How does an antibody grip a surface that is both oily and charged? The site considered here, on the ribosomal silencing factor RsfS from Thermotogota, mixes aromatic and aliphatic side chains with several acids and an arginine. A binder must cover nonpolar surface without leaving buried charges unpaired. Nothing here is measured at the bench: all structures and effects on binding are computed predictions.

Target sequence: MRDVLEELRLLLKLMREKEAIDPVVLDMRKTPLPTDYFVIVTANSQIHMGALRDAIVEFFESNGHPLIYFDKGTNYDWLLIDAGDIVVHVFTQRGREFYDLEGLWETTAVRLD

Starting antibody Fv: VH: EVQLVESGAEVKKPGSSVKVSCKASGGTFSKYPISWVRQAPGQGLEWMGRIVPIFGFTRYAQKFQGRVTITADESTSTAYMELSSLRSEDTAVYYCARNGDEYGYFGMGYWGQGTTVTVSS VL: QSALTQPASVSGSLGQSVTISCTGTSSDILGNYDVSWYQQHPGKAPNLMIYDTNRPSGVSNRFSGSKSGNTASLTISGLQAEDEADYYCSSFFGGSETVFGGGTKLTVL

A model of the two together, with the target as the first chain:
């Protein structure tokens, strides 16, 4: 069985190396959503969002972790990468504040680290 | 182009519920917020809540918490708003609206035609 | 009571400019969040005129938006008869709730 916490640690390391801002991991297993973890990060530009998305997609693919879906566009405040048990959300600062996934789930999700 | 078409007008009795639909066409449905905004006769706009259809992310205005339920069906690209325990002051036009997309566009750029709900005995 | 305050009415003559204000009831609201402006003619759905300080495609350049501190402003230059409408400001508040101002009726004289 895959060690999901080790995979999350390596993913966070990659995102920090790619200069992702303020990464947060939420344990979603007590929520009604069909996923186990959210990873939420901020990019400093839409170009940086695209670069982060591409690196995250490559990370999952190179580790044999199939993706269900990912956003291919670059003109949004929110890019989503759905790896099934892990969903990665890349936001601009404005998008992160508007959607406020952290506040939305604060009573049922558990912030890690 | 994005278009939003709402269900037809409703006449309801106090204490009942109403469910208004909002079918989206053109563009991507799953990721963009659909808000519900109402307007009582002669009054201003009042935001009720929104859904982001992917994963069903909802946020409700505190005034409506407990009475409003917003849902979405991705397979039909349709959002729904249900308001329960209706009272005469719930008589209003109910709009669905969707955010645009580019440049961090948080304004509601696309609006349905409005659904008149009348609550009378 | 809305968290955003607008004057109930404003008026201006054809060809003039008018400014409609929108002020947060707390000093941090509009200083931290984008403001949108909507025009609504009687019996019609609202139209997005300004998001932050930008115009959607198709909106006349006679409409401009600005923000300074906790006050946002919509300026309409070269007033025309069809500008007579209700105008609403909007922002999000309290961790992603959307709020509308009370609306301003613009009368073109």
């Amino acid at each position: 069985m895959r060690d999901v916490l080790e995979e999350l640690r390596l993913l966070l390391k990659l995102m920090r190396e790619k200069e992702a801002i303020d990464p947060v991991v939420l344990d979603m297993r007590k929520t009604p959503l069909p996923t186990d973890y959210f990873v939420i990060v901020t990019a400093n530009s839409q170009i940086h969002m695209g670069a982060l998305r591409d690196a995250i997609v490559e990370f999952f693919e190179s580790n044999g972790h199939p993706l269900i879906y990912f956003d291919k566009g670059t003109n949004y405040d929110w890019l989503l990468i759905d790896a099934g048990d892990i969903v990665v959300h890349v936001f601009t600062q404005r998008g992160r504040e508007f959607y406020d996934l952290e506040g939305l789930w604060e009573t049922t999700a558990v912030r890690l680290d | 182009e994005v278009q939003l078409v709402e269900s037809g007008a409703e006449v309801k009795k106090p204490g009942s519920s109403v469910k208004v639909s909002c079918k989206a066409s053109g563009g991507t449905f799953s990721k963009y917020p659909i808000s519900w905004v109402r307007q009582a006769p002669g009054q201003g706009l009042e935001w009720m809540g929104r859904i982001v259809p992917i994963f069903g992310f909802t946020r409700y205005a505190q005034k409506f918490q407990g009475r409003v339920t917003i849902t979405a069906d991705e397979s039909t690209s349709t959002a729904y708003m249900e308001l329960s325990s209706l009272r005469s002051e719930d008589t209003a036009v109910y709009y669905c609206a969707r955010n645009g997309d580019e440049y961090g566009y948080f304004g509601m750029g696309y609006w349905g035609q409005g659904t008149t709900v009348t609550v009378s005995s | 009571q809305s968290a955003l305050t607008q004057p109930a009415s404003v008026s201006g003559s054809l060809g003039q400019s008018v400014t409609i204000s929108c002020t947060g009831t707390s000093s941090d609201i509009l200083g931290n969040y984008d403001v949108s402006w909507y025009q609504q003619h009687p019996g019609k759905a609202p139209n997005l005129m300004i998001y932050d300080t930008n115009r959607p495609s198709g909106v006349s350049n006679r409409f401009s938006g600005s923000k300074s501190g906790n006050t946002a402003s919509l300026t309409i230059s070269g007033l025309q008869a069809e500008d007579e409408a209700d105008y609403y400001c909007s922002s999000f508040f309290g961790g992603s709730e959307t709020v509308f101002g009370g609306g301003t009726k613009l009368t073109v004289l």

Heavy- and light-chain residues carry the prefixes H: and L:, and target residues have none. Numbering is sequential along each chain and follows no antibody scheme. Each design is built on, and compared with, the current lead, initially the starting Fv.

## Design 1: L:Ser96

The binder with L:Ser96→Trp is predicted to underperform the current lead by a wide margin. The serine, in CDR-L3, only grazes Glu97 and Phe98 on a target helix. With tryptophan, no reliable binding arrangement emerges, so there are no new contacts to inspect. A plausible inference is that the position has no room for an indole ring.

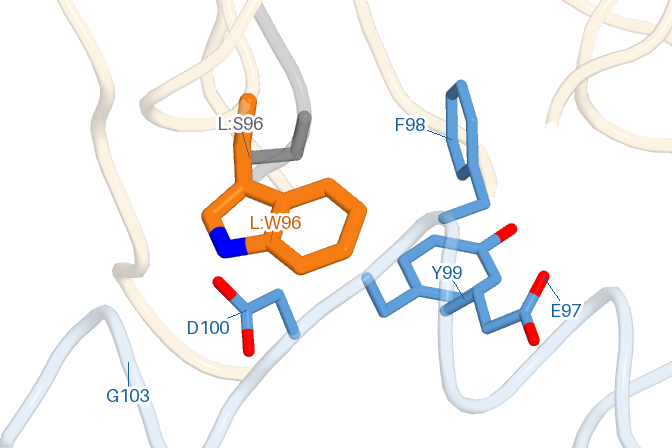
L:Ser96→Trp is overlaid on the earlier pose, with the old side chain gray, the new one orange, and target residues Glu97, Phe98, Tyr99, Asp100 and Gly103 blue. Each close-up shows one of several predicted models, with close polar atoms joined by dashes; a bond that most other predictions lack is treated as absent in the text.

## Design 2: L:Asp34

With the current lead as the baseline, L:Asp34→Pro keeps predicted affinity about level, and the edit is not retained. The CDR-L1 aspartate forms a salt bridge with Arg94, which proline hardly reaches. H:Tyr32 also stops packing against Tyr76, and Phe98 loses its contact with H:Pro33 and its hydrogen bond from H:Arg50. However, H:Tyr105 now rests against Arg94, which may offset these losses.

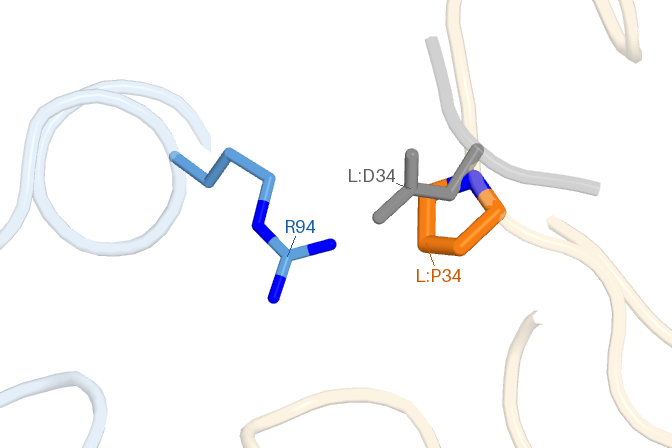
L:Asp34→Pro is shown with target residue Arg94.

## Design 3: H:Ile54

H:Ile54→Glu seems to hurt modelled binding severely. The isoleucine, in CDR-H2, lies against Trp78 on a target strand, whereas the glutamate variant cannot be placed on the target with confidence. The likely cost is that of stripping water from a carboxylate to set it against a nonpolar surface.

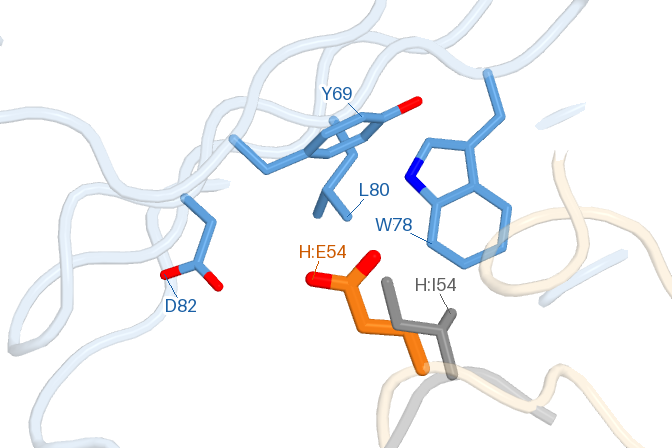
H:Ile54→Glu is shown with target residues Tyr69, Trp78, Leu80 and Asp82.

## Design 4: H:Lys31

As a result of H:Lys31→His, predicted affinity decreases. This CDR-H1 lysine forms a salt bridge with Asp71, donates a hydrogen bond to the backbone of Trp78, and packs against both residues. Histidine, shorter and mostly uncharged, exchanges all of this for packing against Tyr69. H:Tyr32 and H:Pro33 lose their packing too, but Design 2 tolerates that, so the missing lysine interactions are the likelier cause.

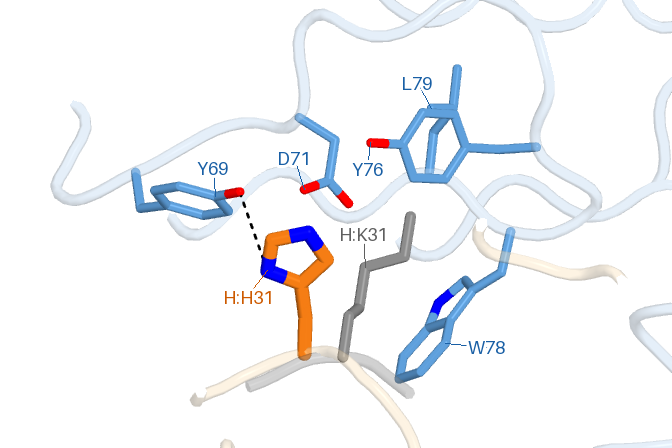
H:Lys31→His is shown with target residues Tyr69, Asp71, Tyr76, Trp78 and Leu79.

## Design 5: H:Pro33 and L:Gly95

Carrying H:Pro33→Arg and L:Gly95→Ser, the antibody is expected to bind the target far less readily. In the current lead, the CDR-H1 proline sits against Phe98 and the CDR-L3 glycine makes no lasting contact. The variant yields no dependable complex. Arginine may crowd the aromatic surface, or serine may disturb the light-chain loop, but the two effects cannot be separated.

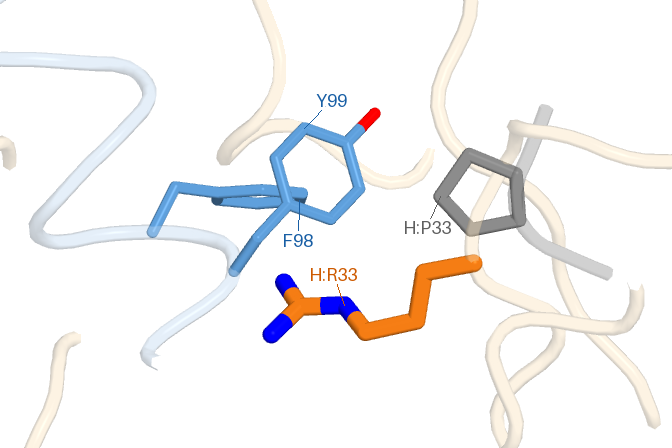
H:Pro33→Arg is shown with target residues Phe98 and Tyr99.

## Design 6: L:Gly95

The L:Gly95→Lys variant is modelled as a badly compromised binder. The glycine has no persistent contact to lose, and the variant's placement is uncertain, so contacts do not explain the result. Glycine can adopt backbone angles that other residues resist, and CDR-L3 may depend on that freedom. This reading also fits Design 5.

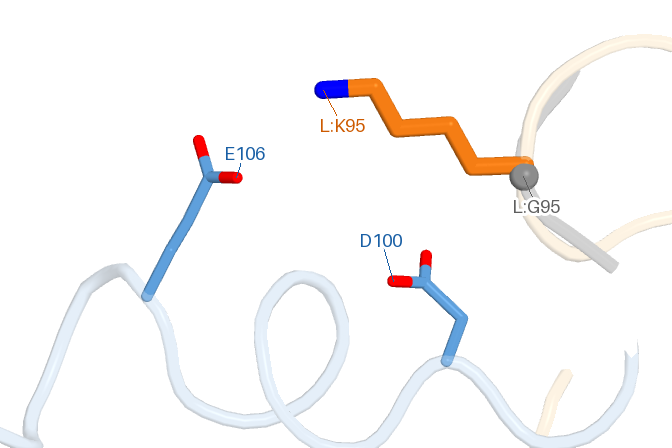
L:Gly95→Lys is overlaid on the earlier pose, with target residues Asp100 and Glu106.

## Design 7: L:Ser96

The binder with L:Ser96→Gly is predicted to outbind the current lead, and takes its place. Like serine, glycine only brushes Glu97 and Phe98. Elsewhere, L:Asp34 gains packing against Arg94, while H:Tyr32 and H:Pro33 lose theirs against Tyr76 and Phe98, respectively. These shifts do not clearly explain the gain. Read alongside the tryptophan result, it suggests that a small, flexible residue helps the loop settle beside the helix.

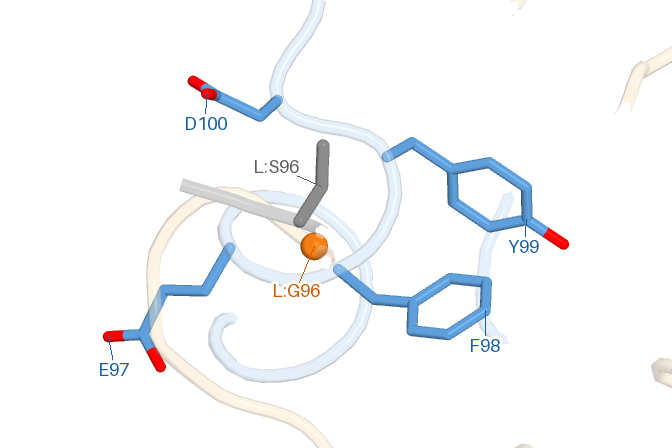
L:Ser96→Gly is shown with target residues Glu97, Phe98, Tyr99 and Asp100.

## Design 8: H:Asp101

Relative to the current lead, H:Asp101→Tyr raises computed affinity, and the edit is carried forward. Either residue at this CDR-H3 position packs against Tyr76. The new contacts come from nearby H:Tyr103, which now lies against Gln46 and Asn75 and forms a backbone-to-backbone hydrogen bond with Asn75. H:Tyr32 meanwhile loses its hydrogen bond to Tyr76. The benefit may therefore be indirect, through a repositioned loop, and removing a negative charge near Asp77 could also help.

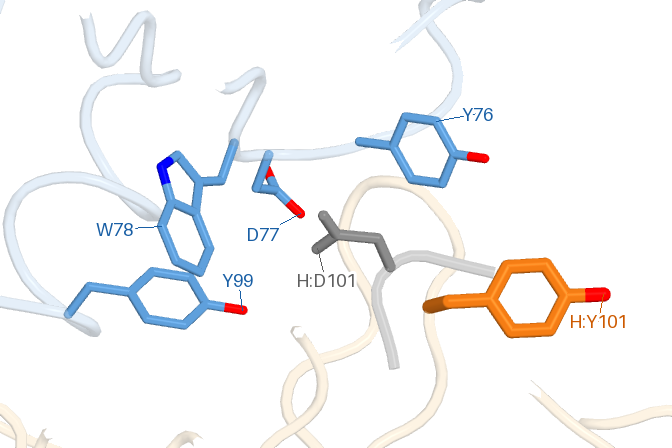
H:Asp101→Tyr is shown with target residues Tyr76, Asp77, Trp78 and Tyr99.

## Design 9: H:Phe106

H:Phe106→Leu appears to weaken predicted binding. The CDR-H3 phenylalanine nestles among Asp77, Arg94, Gly95 and Phe98, whereas leucine holds no stable contact. H:Tyr105 takes up contacts with Asp77, Arg94 and Phe98, but H:Tyr103 loses its Gln46 packing and its hydrogen bond to Asn75, and H:Phe55 leaves Leu80. Hydrophobicity alone seems insufficient here, and the broad, flat ring probably matters.

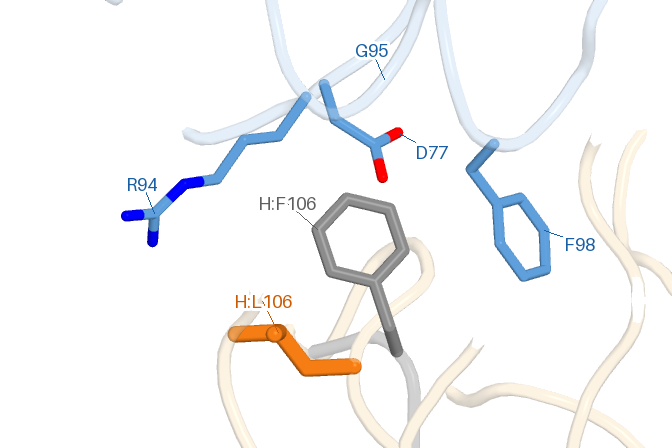
H:Phe106→Leu is shown with target residues Asp77, Arg94, Gly95 and Phe98.

## Design 10: H:Tyr105

After H:Tyr105→Glu, predicted affinity roughly holds, and the current lead stays. The CDR-H3 tyrosine only skims Asp77. Glutamate packs against Asp77 and Tyr99 and hydrogen-bonds to Tyr99, but brings its charge close to that of Asp77. H:Arg59 gains a hydrogen bond to the Asp100 backbone and H:Tyr101 reaches Asn75, while H:Tyr103 releases Gln46 and Asn75. Gains and costs apparently cancel.

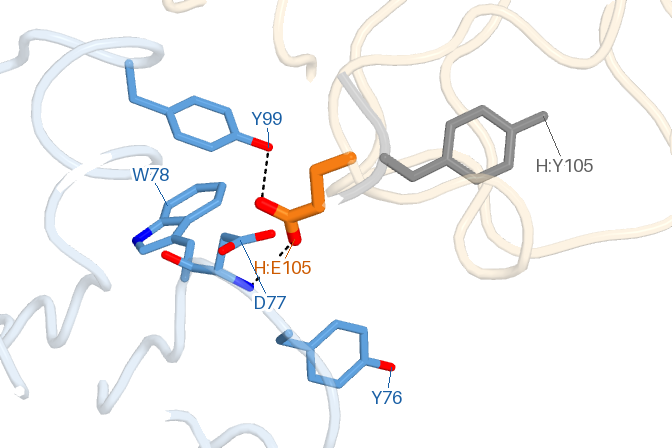
H:Tyr105→Glu is shown with target residues Tyr76, Asp77, Trp78 and Tyr99.

## Design 11: H:Tyr103

With H:Tyr103→Asp, the antibody is predicted to bind less readily. The tyrosine spreads across Gln46, Asn75, Tyr76, Asp77 and Thr92, with its backbone bonded to that of Asn75. Aspartate keeps only a glancing contact with Asn75. H:Gly104 also loses its backbone hydrogen bond to Asp77, although H:Arg59 gains one to the Asp100 backbone. A short acid presumably covers too little surface and makes a poor neighbour for Asp77.

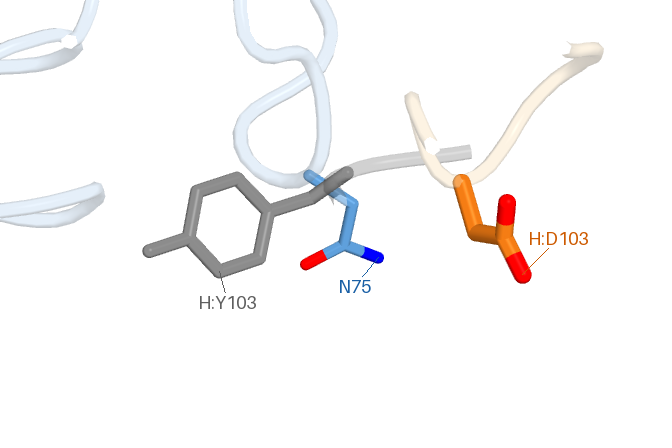
H:Tyr103→Asp is shown with target residue Asn75, the earlier binder overlaid on the new pose.

## Design 12: H:Lys31

The H:Lys31→Trp variant is computed to be a much poorer binder. The lysine's links to Asp71 and Trp78 give way to a complex too uncertain to interpret. Since histidine also falls short, this position seems to call for a slender, positively charged side chain, and tryptophan's bulk may add to the penalty.

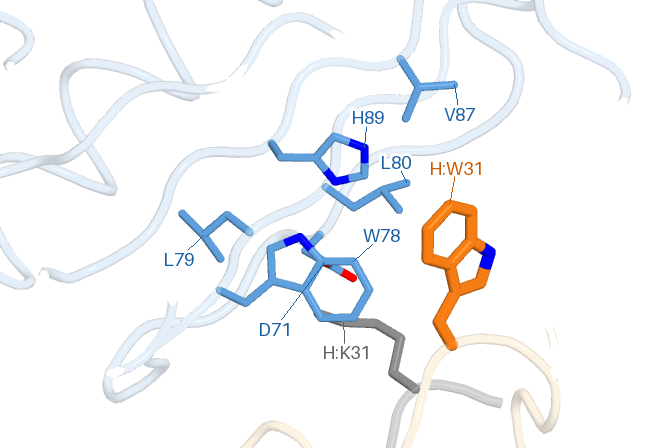
H:Lys31→Trp is shown with target residues Asp71, Trp78, Leu79, Leu80, Val87 and His89.

## Design 13: L:Phe92

The binder with L:Phe92→Val is expected to underperform the current lead. Both side chains at this CDR-L3 position pack against Phe98, so the contacts alone do not account for the drop. Valine probably covers less of the target's ring, and it cannot supply an aromatic interaction.

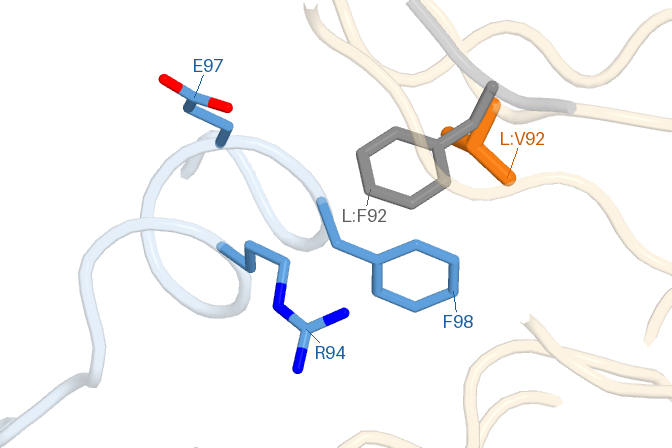
L:Phe92→Val is shown with target residues Arg94, Glu97 and Phe98.

## Design 14: H:Ser30 and L:Gly94

Against the current lead, H:Ser30→Ile and L:Gly94→Phe together raise predicted affinity, and both are kept. The CDR-H1 position makes no sustained contact before or after. In CDR-L3, phenylalanine packs against Glu97 and Asp100, where glycine has no regular partner. L:Gly95 and L:Gly96 now form backbone-to-backbone hydrogen bonds with Glu97 and Phe98, respectively. H:Tyr103 trades its hydrogen bond with Asn75 for one with Gln46, and L:Tyr33 stops packing against Glu97. A better-seated CDR-L3 is a reasonable explanation, but neither edit is tested alone, so the credit belongs to the pair.

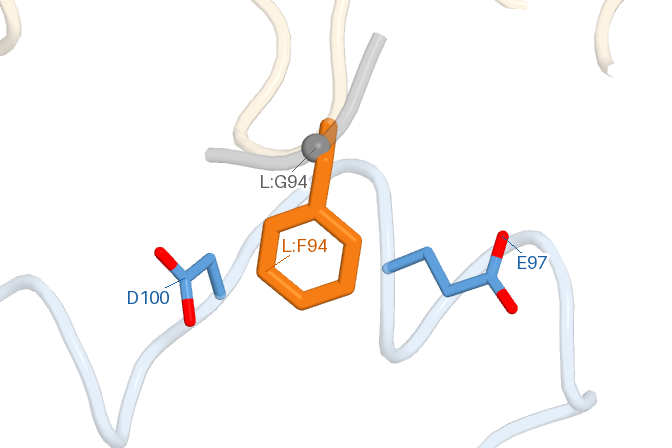
L:Gly94→Phe is shown with target residues Glu97 and Asp100.

## Design 15: H:Tyr105 and H:Gly107

Combining H:Tyr105→Glu with H:Gly107→Ala seems to matter little for modelled binding, and neither is adopted. The two original CDR-H3 residues lack consistent target contacts in the current lead, as does the new alanine in the variant. Glutamate hydrogen-bonds to Tyr99 and the Trp78 backbone but again presses against like-charged Asp77. H:Tyr103 loses its hold on Gln46, and H:Phe55 its packing against Leu80. As in Design 10, the new bonds appear only to balance their costs.

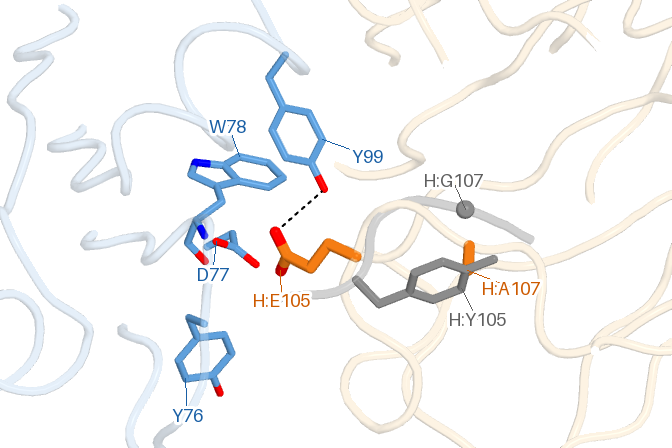
H:Tyr105→Glu and H:Gly107→Ala are shown with target residues Tyr76, Asp77, Trp78 and Tyr99, the earlier binder overlaid on the new pose.

## The resulting binder

Design 14 is the best overall, carrying L:Ser96→Gly, H:Asp101→Tyr, H:Ser30→Ile and L:Gly94→Phe. It is predicted to bind far better than the starting Fv, and its interface is modelled with confidence.

Final sequence: VH: EVQLVESGAEVKKPGSSVKVSCKASGGTFIKYPISWVRQAPGQGLEWMGRIVPIFGFTRYAQKFQGRVTITADESTSTAYMELSSLRSEDTAVYYCARNGYEYGYFGMGYWGQGTTVTVSS VL: QSALTQPASVSGSLGQSVTISCTGTSSDILGNYDVSWYQQHPGKAPNLMIYDTNRPSGVSNRFSGSKSGNTASLTISGLQAEDEADYYCSSFFFGGETVFGGGTKLTVL

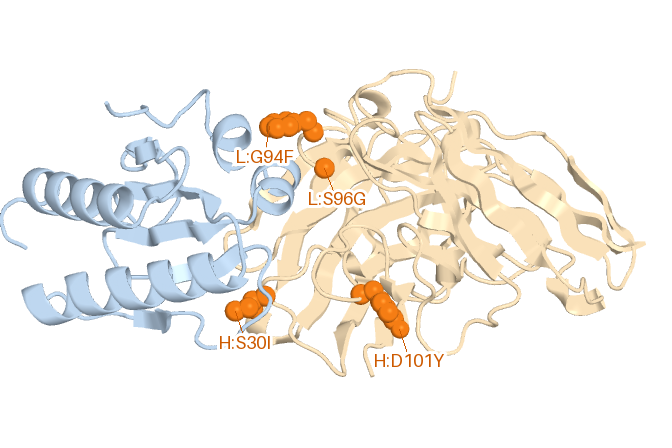
The final complex is shown with the target pale blue, the binder pale orange, and side chains that differ from the start as orange spheres.

For this target, the predictions favor a nonpolar core bordered by complementary charges. H:Val52, H:Ile54, H:Phe55 and H:Phe57 cover the patch around Trp78 and Leu80. Aromatic rings at H:Phe106 and L:Phe92 meet Phe98, while H:Tyr103 spans the loop from Asn75 to Asp77, perhaps supported by H:Tyr101. Among the salt bridges, H:Lys31 with Asp71 appears important, L:Asp34 with Arg94 appears replaceable, and H:Arg59 with Asp100 is untested.

In CDR-L3, the predictions favor L:Gly95 and L:Gly96, whose backbones bond to the target helix, along with L:Phe94, assessed only together with H:Ile30. They argue against enlarging those glycines, replacing H:Ile54 or H:Tyr103 with an acid, exchanging H:Lys31 for a ring, or shrinking the aromatic side chains that meet Phe98.